# Mutations at the interface of a minibinder and SsrA-binding protein

The target was bacterial SsrA-binding protein.

Target sequence: MKSISENREARHLYEILETYECGIELKGTEVKSVRAGKVNLRDGFARFKNGELYLLNVHISPHETASTYFNHDPRRSRRLLMHRAELRKLVGKVNQKGLSLVPLKMYFKGDWVKVLIGLGQGKKLHDKRQTLKERQEKREMERAVKHQD

Starting binder sequence: PPLRAADYTPEILAKWSPERQSALLKRLVRQGKKEYRIIAVNLIFALLDKGVDDVPSFTPNDDQ

Modelled complex:
């Protein structure tokens, strides 16, 4: 697997409950930028539209040598590719209150571009700070106990 | 006996080999139990951080 882009902030903003590996439909002008890692997932999200899943608001830089008319819109919606059975299950889950679909990582799997989508529940800022503090305190306590053993 | 999330933290799993991480994740995917969501996601992130090429999706049985 070769990493193209990661959305590590999403791991802090959401409690991820499930993950889905998807293909993604790209325009020819996007391919070079994707291979160069010129992809920003940070503000991205996925939505259902007419029974298909789309990745929205992900920035893929314009092709440097293509004209404006042949180039892509950097933030255009892009179709995500997955099995129908998985799509059907996901539709039912995403209609539940408070759940979002967010891109976690884009990467190569062989010659194919894949996007890992997380089904997550948003965290409040206060809860996020408390969770991080609790993790640090637990790590410090565990280190102390280990050394006494 | 059921697996506990406290025994499979990101810190603990980071010390495992990718082969061990993948083997447990595949087992949890086969079982499909929602109670293992935290462990499965921790394994997925640990595998992604090591650059593993083939990481299965975790889509537990839906009984919500």

All structures and changes in binding were predicted by computer rather than measured in the laboratory.

## The binder's third helix and C-terminal loop

The first variant changed valine 41 to isoleucine in the binder's third helix and threonine 59 to lysine in its C-terminal loop. Neither original residue had assignable contacts, because the starting design, the first template, could not be placed reliably on the target. The variant ranked lower. Its placement was also uncertain, leaving the result unexplained.

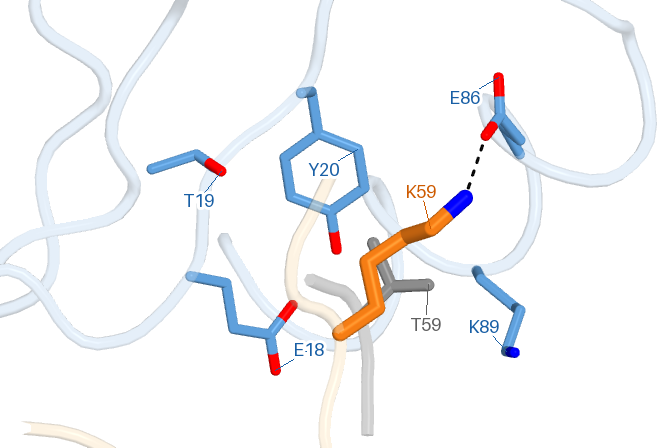
Threonine 59 to lysine near target Glu18, Thr19 and Tyr20, with the old side chain gray, the new one orange and target residues blue. Here and below, any dashes link polar atoms that lie close in one sampled model; only those that persist from model to model count as bonds in the text.

Phenylalanine 45 to tyrosine in the helix was paired with glycine 51 to phenylalanine in the loop, again at positions without known partners. Predicted affinity decreased. With the added hydroxyl and aromatic ring, the binder still had no defined binding mode.

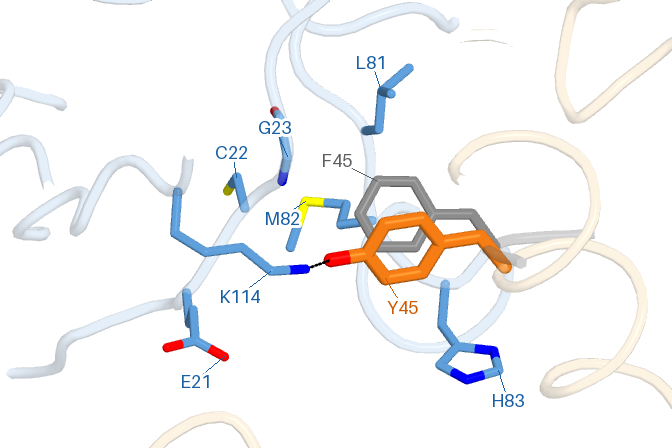
Phenylalanine 45 to tyrosine near target Glu21, Leu81 and His83, with the old binder superimposed on the new pose.

Valine 41 to serine and serine 57 to leucine, also made in the unplaced starting design, put a small polar group on the helix and a hydrophobic one in the loop. This variant ranked far higher and became the template. A defined interface appeared along a target strand. Binder Ser41 lay against target Ile16 and hydrogen-bonded to its backbone, while binder Leu57 rested on target Thr19, Tyr20 and Glu21. The hydroxyl may have positioned the helix and the leucine anchored the loop, but their contributions were not separated.

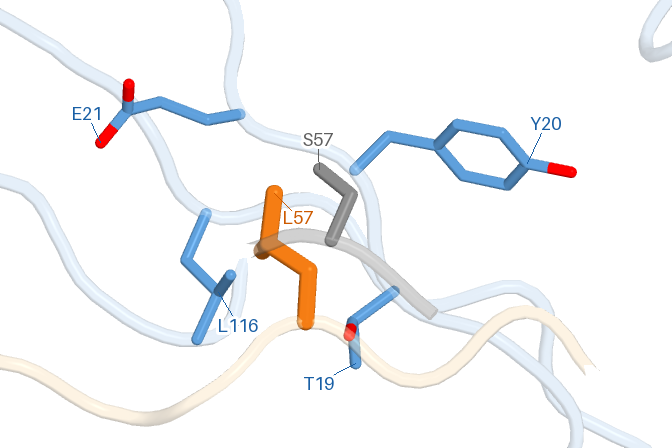
Serine 57 to leucine beside target Thr19, Tyr20, Glu21 and Leu116.

## The target's strand and adjoining helix

Arginine 37 to glutamine and isoleucine 44 to methionine both altered the binder's helix. Arg37 had touched target Leu17 and formed a salt bridge with Glu18, whereas Ile44 had only grazed target Ile16, Thr19 and Leu104. The pair was predicted to be very harmful. The glutamine kept the Leu17 contact and the methionine met Ile16 and Leu104, but the salt bridge was gone, a loss that the closer packing may have been unable to repay.

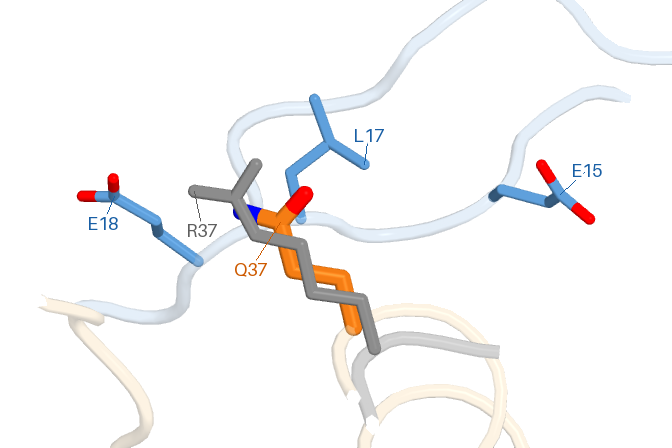
Arginine 37 to glutamine beside target Glu15, Leu17 and Glu18.

Another variant combined arginine 37 to histidine, phenylalanine 45 to tyrosine and valine 52 to tyrosine. In the template, Arg37 paired with target Glu18, Phe45 lay on target Ala10, Arg11 and Ile16, and the backbone of loop residue Val52 hydrogen-bonded to target Lys105. Predicted binding was greatly reduced, and the binder could no longer be placed with confidence. A mostly neutral histidine would replace arginine poorly, although either tyrosine might also have disturbed the fit.

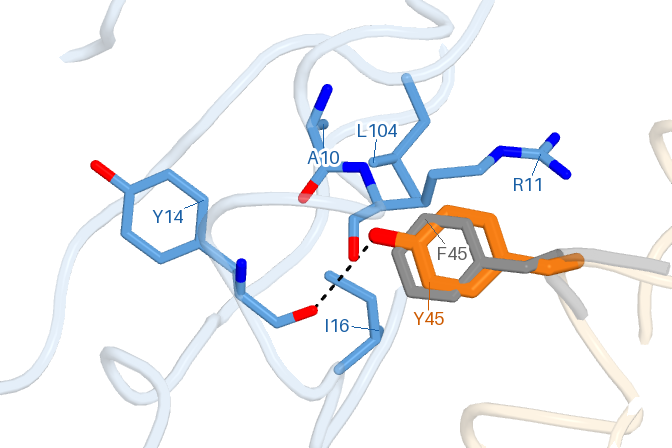
Phenylalanine 45 to tyrosine among target Ala10, Arg11, Tyr14 and Ile16.

In the loop, phenylalanine 58 to asparagine accompanied aspartate 62 to glutamate. Phe58 had touched target Leu17 while its backbone hydrogen-bonded to target Thr19. Asp62 had formed a salt bridge with target Lys93, close to the like charge of target Glu18. The variant ranked far lower and had no dependable binding mode. Removing the ring may have loosened the backbone pairing, though the longer acid could have contributed.

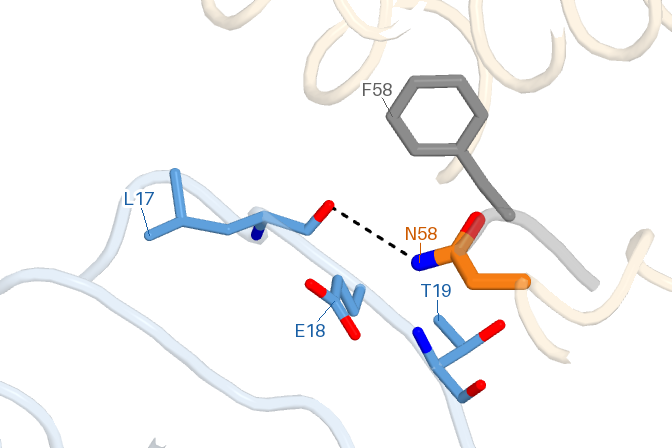
Phenylalanine 58 to asparagine beside target Leu17, Glu18 and Thr19.

Isoleucine 44 to leucine reshaped the side chain that grazed target Ile16, Thr19 and Leu104, and aspartate 62 to serine removed the charge facing target Lys93. Together they were expected to reduce affinity sharply. Binder Leu44 touched target Ile16, but Ser62 found no lasting partner. Binder Phe58 gained contact with target Ile16 and Glu18, while Leu57 left target Thr19 and Tyr20, suggesting an unfavorable shift of the loop.

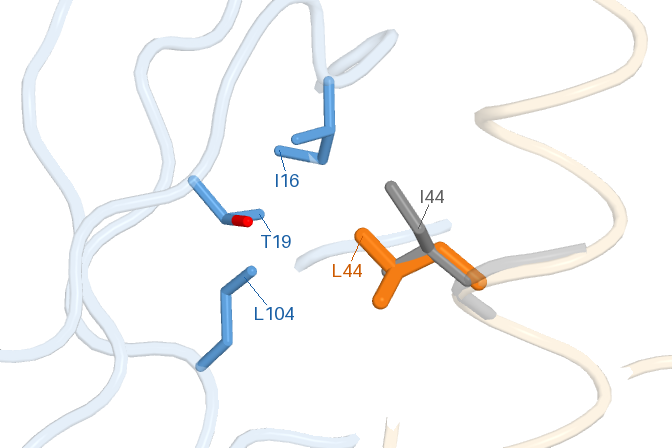
Isoleucine 44 to leucine near target Ile16, Thr19 and Leu104.

Phenylalanine 45 to arginine, threonine 59 to tyrosine and proline 60 to phenylalanine were made together. Phe45 had covered target Ala10, Arg11 and Ile16, while Thr59 and Pro60 had rested on target Tyr20 and Glu18, respectively. Predicted affinity decreased steeply. No new contacts could be trusted, but arginine would bring positive charge to a largely nonpolar patch beside target Arg11, and losing proline could make the loop more flexible.

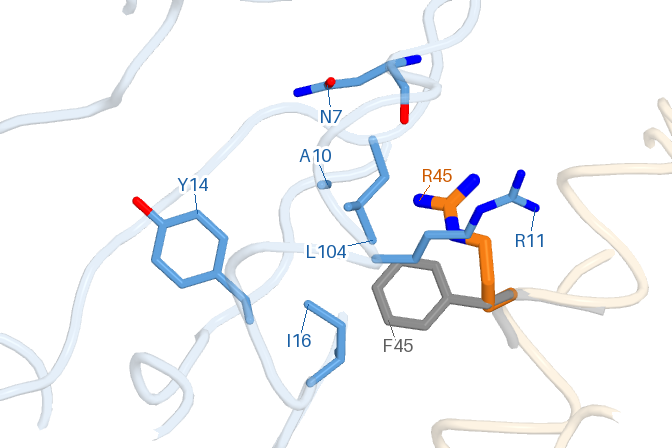
Phenylalanine 45 to arginine near target Ala10, Arg11 and Ile16, with the variant superimposed on the template's pose.

Aspartate 49 to lysine in the helix and aspartate 62 to asparagine in the loop replaced the salt-bridge partners of target Arg11 and Lys93, respectively. The variant ranked much lower. Binder Lys49 now sat near the like charge of target Arg11, and Asn62 had no stable contact, although Ile44 settled against target Ile16. Repulsion was a plausible cause, inseparable here from the loss at position 62.

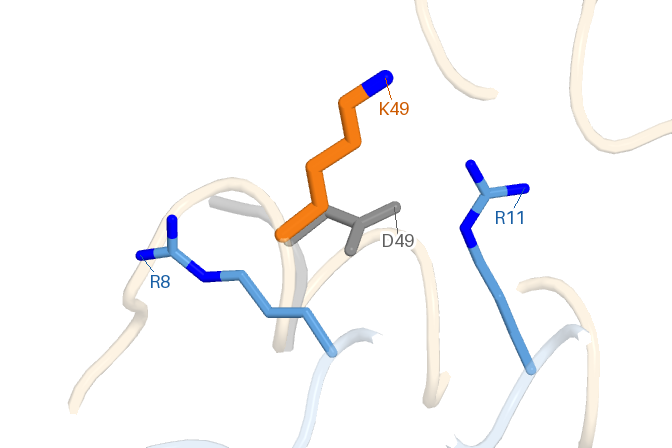
Aspartate 49 to lysine beside target Arg8 and Arg11.

Phenylalanine 45 to leucine removed the ring lying on target Ala10, Arg11 and Ile16, while valine 55 to leucine enlarged a loop residue with no consistent partner. The combination was predicted to be strongly harmful, and the binder's position became uncertain. Hydrophobicity alone may not have replaced the broad aromatic surface, though the loop mutation could not be ruled out.

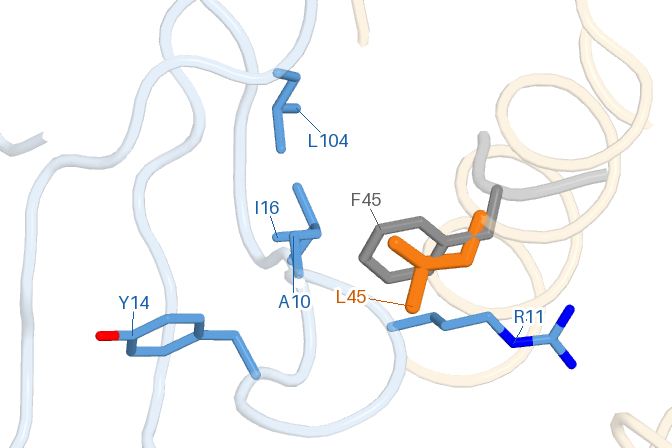
Phenylalanine 45 to leucine among target Ala10, Arg11, Ile16 and Leu104.

## The loop along target Thr19 to Glu21

Aspartate 54 to glutamate was combined with leucine 57 to glutamine. Asp54 had touched target Met1, and Leu57 had spanned target Thr19, Tyr20 and Glu21. Predicted binding was reduced. Binder Glu54 only brushed target Lys105, while Gln57 kept target Tyr20 and Glu21, hydrogen-bonded to the latter's backbone and lost Thr19. Binder Ile44 and Val55 gained packing against target Ile16 and Leu116, respectively. These gains perhaps failed to make up for the nonpolar leucine or the Met1 contact.

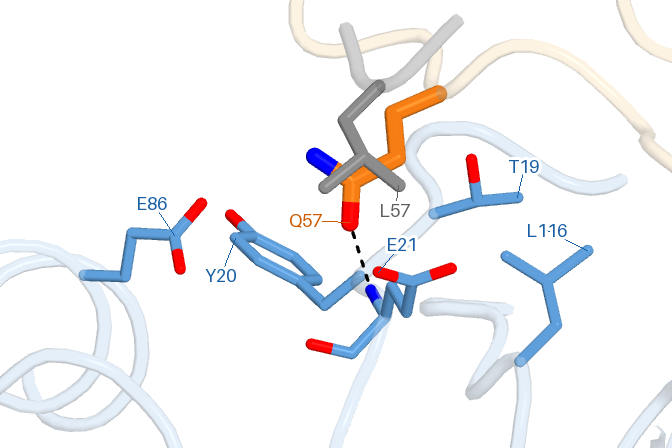
Leucine 57 to glutamine beside target Thr19, Tyr20 and Glu21.

Aspartate 54 to glutamate was then tried with phenylalanine 58 to methionine, replacing side chains that lay on target Met1 and Leu17, respectively. The variant ranked lower. Binder Glu54 stayed on Met1, and Met58 spread from target Ile16 to Thr19 with its backbone hydrogen bonds intact. Binder Val55 reached target Leu116 and Thr59 bonded to the backbone of target Thr19, but Leu57 lost target Thr19 and Tyr20. Broader contact at one position may thus have come at its neighbor's expense.

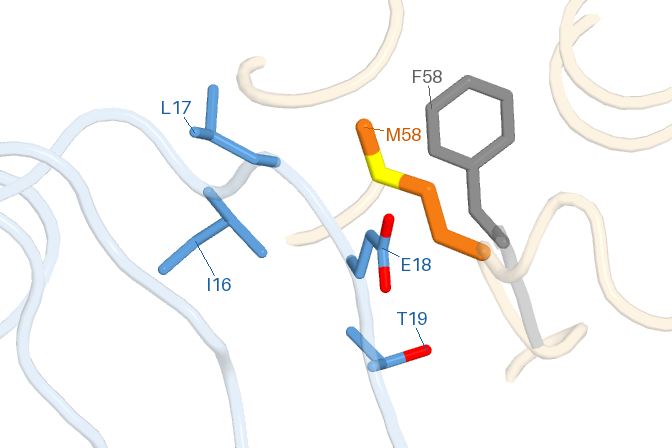
Phenylalanine 58 to methionine along target Ile16, Leu17, Glu18 and Thr19.

Valine 52 to leucine and leucine 57 to histidine altered, respectively, the residue whose backbone bonded to target Lys105 and the one spanning target Thr19 to Glu21. A large decrease in predicted affinity followed, with no reliable placement of the binder. A flat, polar histidine may have fitted the leucine's site poorly, but its effect was not isolated.

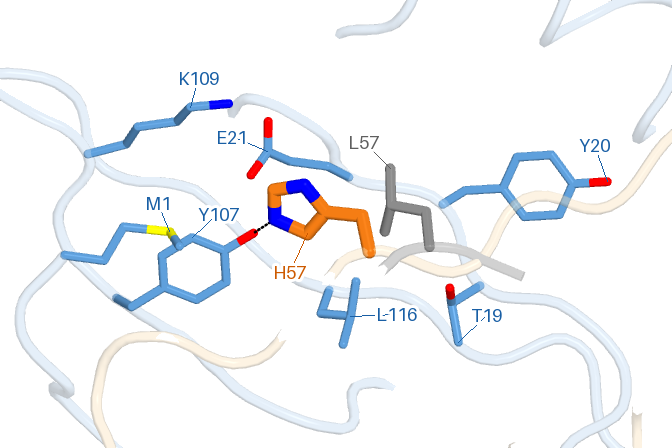
Leucine 57 to histidine near target Thr19, Tyr20, Glu21 and Tyr107.

Leucine 57 to glutamate and phenylalanine 58 to leucine changed neighbors that together covered target Leu17 and Thr19 to Glu21. These mutations were expected to reduce affinity greatly. The complex was too uncertain to show contacts, but a new negative charge near target Glu21 and a smaller surface against Leu17 were both plausible liabilities.

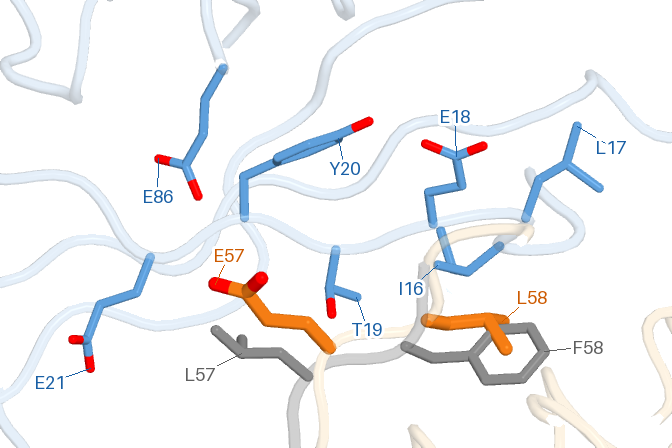
Leucine 57 to glutamate and phenylalanine 58 to leucine along target Ile16 to Glu21.

## Charged target residues facing the binder's helix

Glutamine 31 to glutamate, in the binder's second helix, was joined by leucine 48 to isoleucine and aspartate 49 to glutamate in the third. Gln31 had no regular partner, Leu48 had touched target Leu104 and Lys105, and Asp49 had paired with target Arg11. Predicted binding was improved, and this variant became the template. Binder Glu31 remained unengaged, Ile48 met target Glu6 and Leu104, and Glu49 formed salt bridges with target Arg8 and Arg11 while its backbone hydrogen-bonded to Arg8. In the loop, binder Asp53 gained hydrogen bonds to target Ser3 and Lys105, and Val55 reached target Leu116. The end of the helix and the adjoining loop seemed better seated, though no single mutation could be credited.

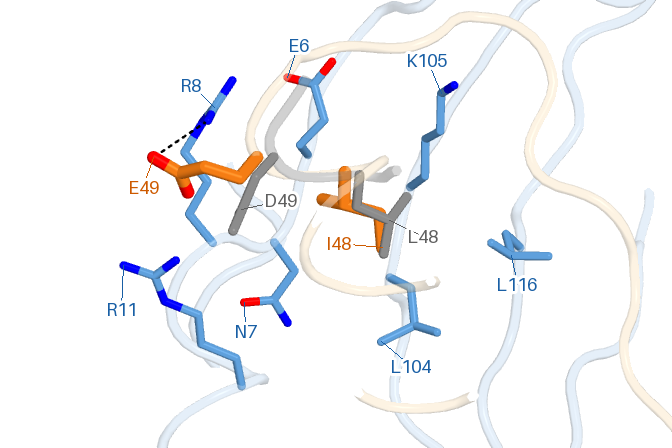
Leucine 48 to isoleucine and aspartate 49 to glutamate near target Glu6, Arg8, Arg11 and Leu104.

Arginine 37 to phenylalanine and proline 60 to alanine both replaced partners of target Glu18, the first ionic and the second a packing contact. The variant ranked far below the new template. Binder Phe37 touched target Leu17, as arginine had, but could form no salt bridge. Ala60 made no lasting contact, and binder Thr59 left target Tyr20. Every replacement of Arg37 had now accompanied a large setback, suggesting that its charge mattered, although it was never changed alone.

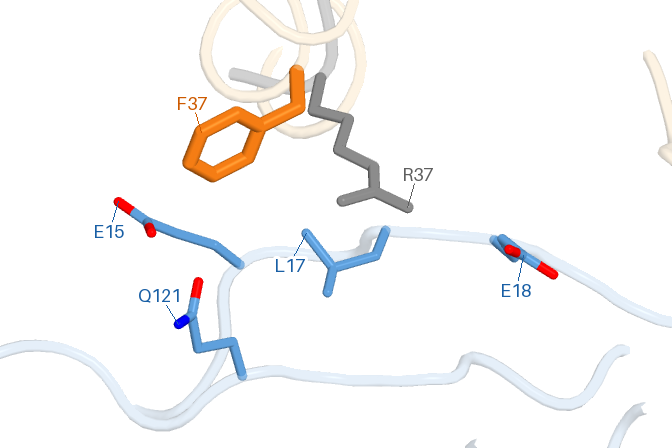
Arginine 37 to phenylalanine beside target Glu15, Leu17 and Glu18.

Isoleucine 38 to lysine and glutamate 49 to valine both lay in the third helix. Ile38 had only skimmed target Glu15, whereas Glu49 had bridged target Arg8 and Arg11. The pair was predicted to be helpful and was kept. Binder Lys38 formed a salt bridge with target Glu15. Val49 gave up the glutamate's salt bridges but retained the backbone hydrogen bond to target Arg8 and packed against Arg11, and binder Asp62 no longer lay close to target Glu18. An acid at position 49 was apparently dispensable, perhaps because the new ion pair and nonpolar contact compensated.

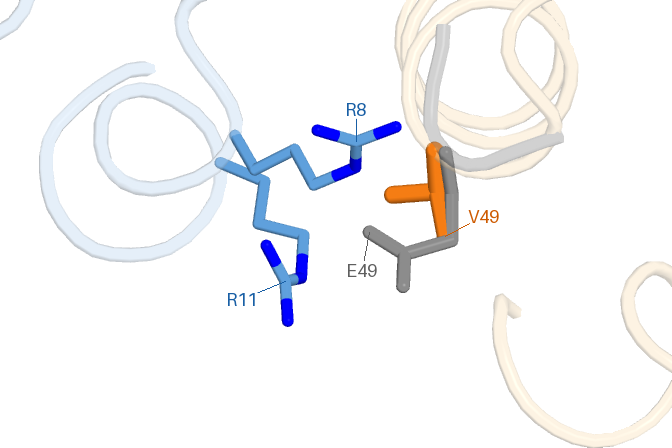
Glutamate 49 to valine beside target Arg8 and Arg11.

## The interface as a whole

This last variant was the best overall, ranking far higher than the starting design, with a confidently predicted interface. It carried the new residues Glu31, Lys38, Ser41, Ile48, Val49 and Leu57.

Final binder sequence: PPLRAADYTPEILAKWSPERQSALLKRLVREGKKEYRKIASNLIFALIVKGVDDVPLFTPNDDQ

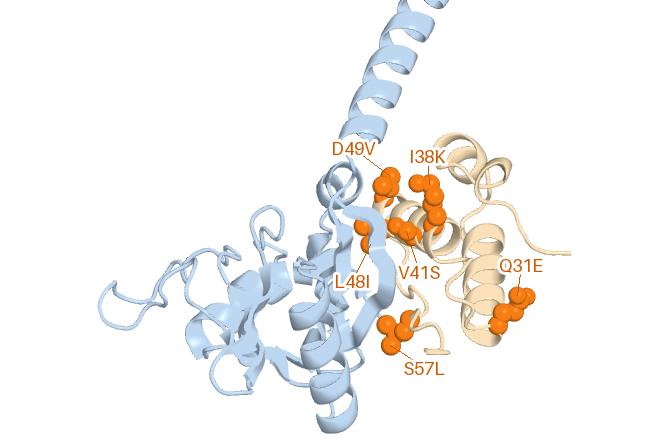
The final complex, with the target pale blue, the binder pale orange and side chains that differ from the start as orange spheres.

The predictions favored a helix and an extended loop that together engaged the target strand from Glu15 to Glu21. Because mutations always came in groups, the preferences at individual positions remained inferences.

On the binder's helix, they favored positive charges at 37 and 38, facing target Glu18 and Glu15, and a small hydroxyl at 41 for the backbone of target Ile16. Phenylalanine suited position 45, against target Ala10, Arg11, Ile16 and Leu104, with isoleucine at 48 and valine or glutamate at 49. In the loop, they favored leucine at 57 across target Thr19 to Glu21 and phenylalanine at 58, its backbone paired with target Thr19. Binder residues 52 to 55 added support near target Met1, Ser3, Lys105 and Leu116, as did Thr59 and Pro60 along the strand.

The changes to avoid, on these predictions, were removing the binder's charge at 37, replacing either phenylalanine, putting a polar residue at 57, and bringing positive charge near target Arg11. Variants that replaced binder Pro60 or Asp62 also ranked far lower, although Asp62 had no clear role in the final interface. Extra contacts elsewhere brought no net predicted benefit in variants where binder Leu57 lost its hold on target Thr19 and Tyr20.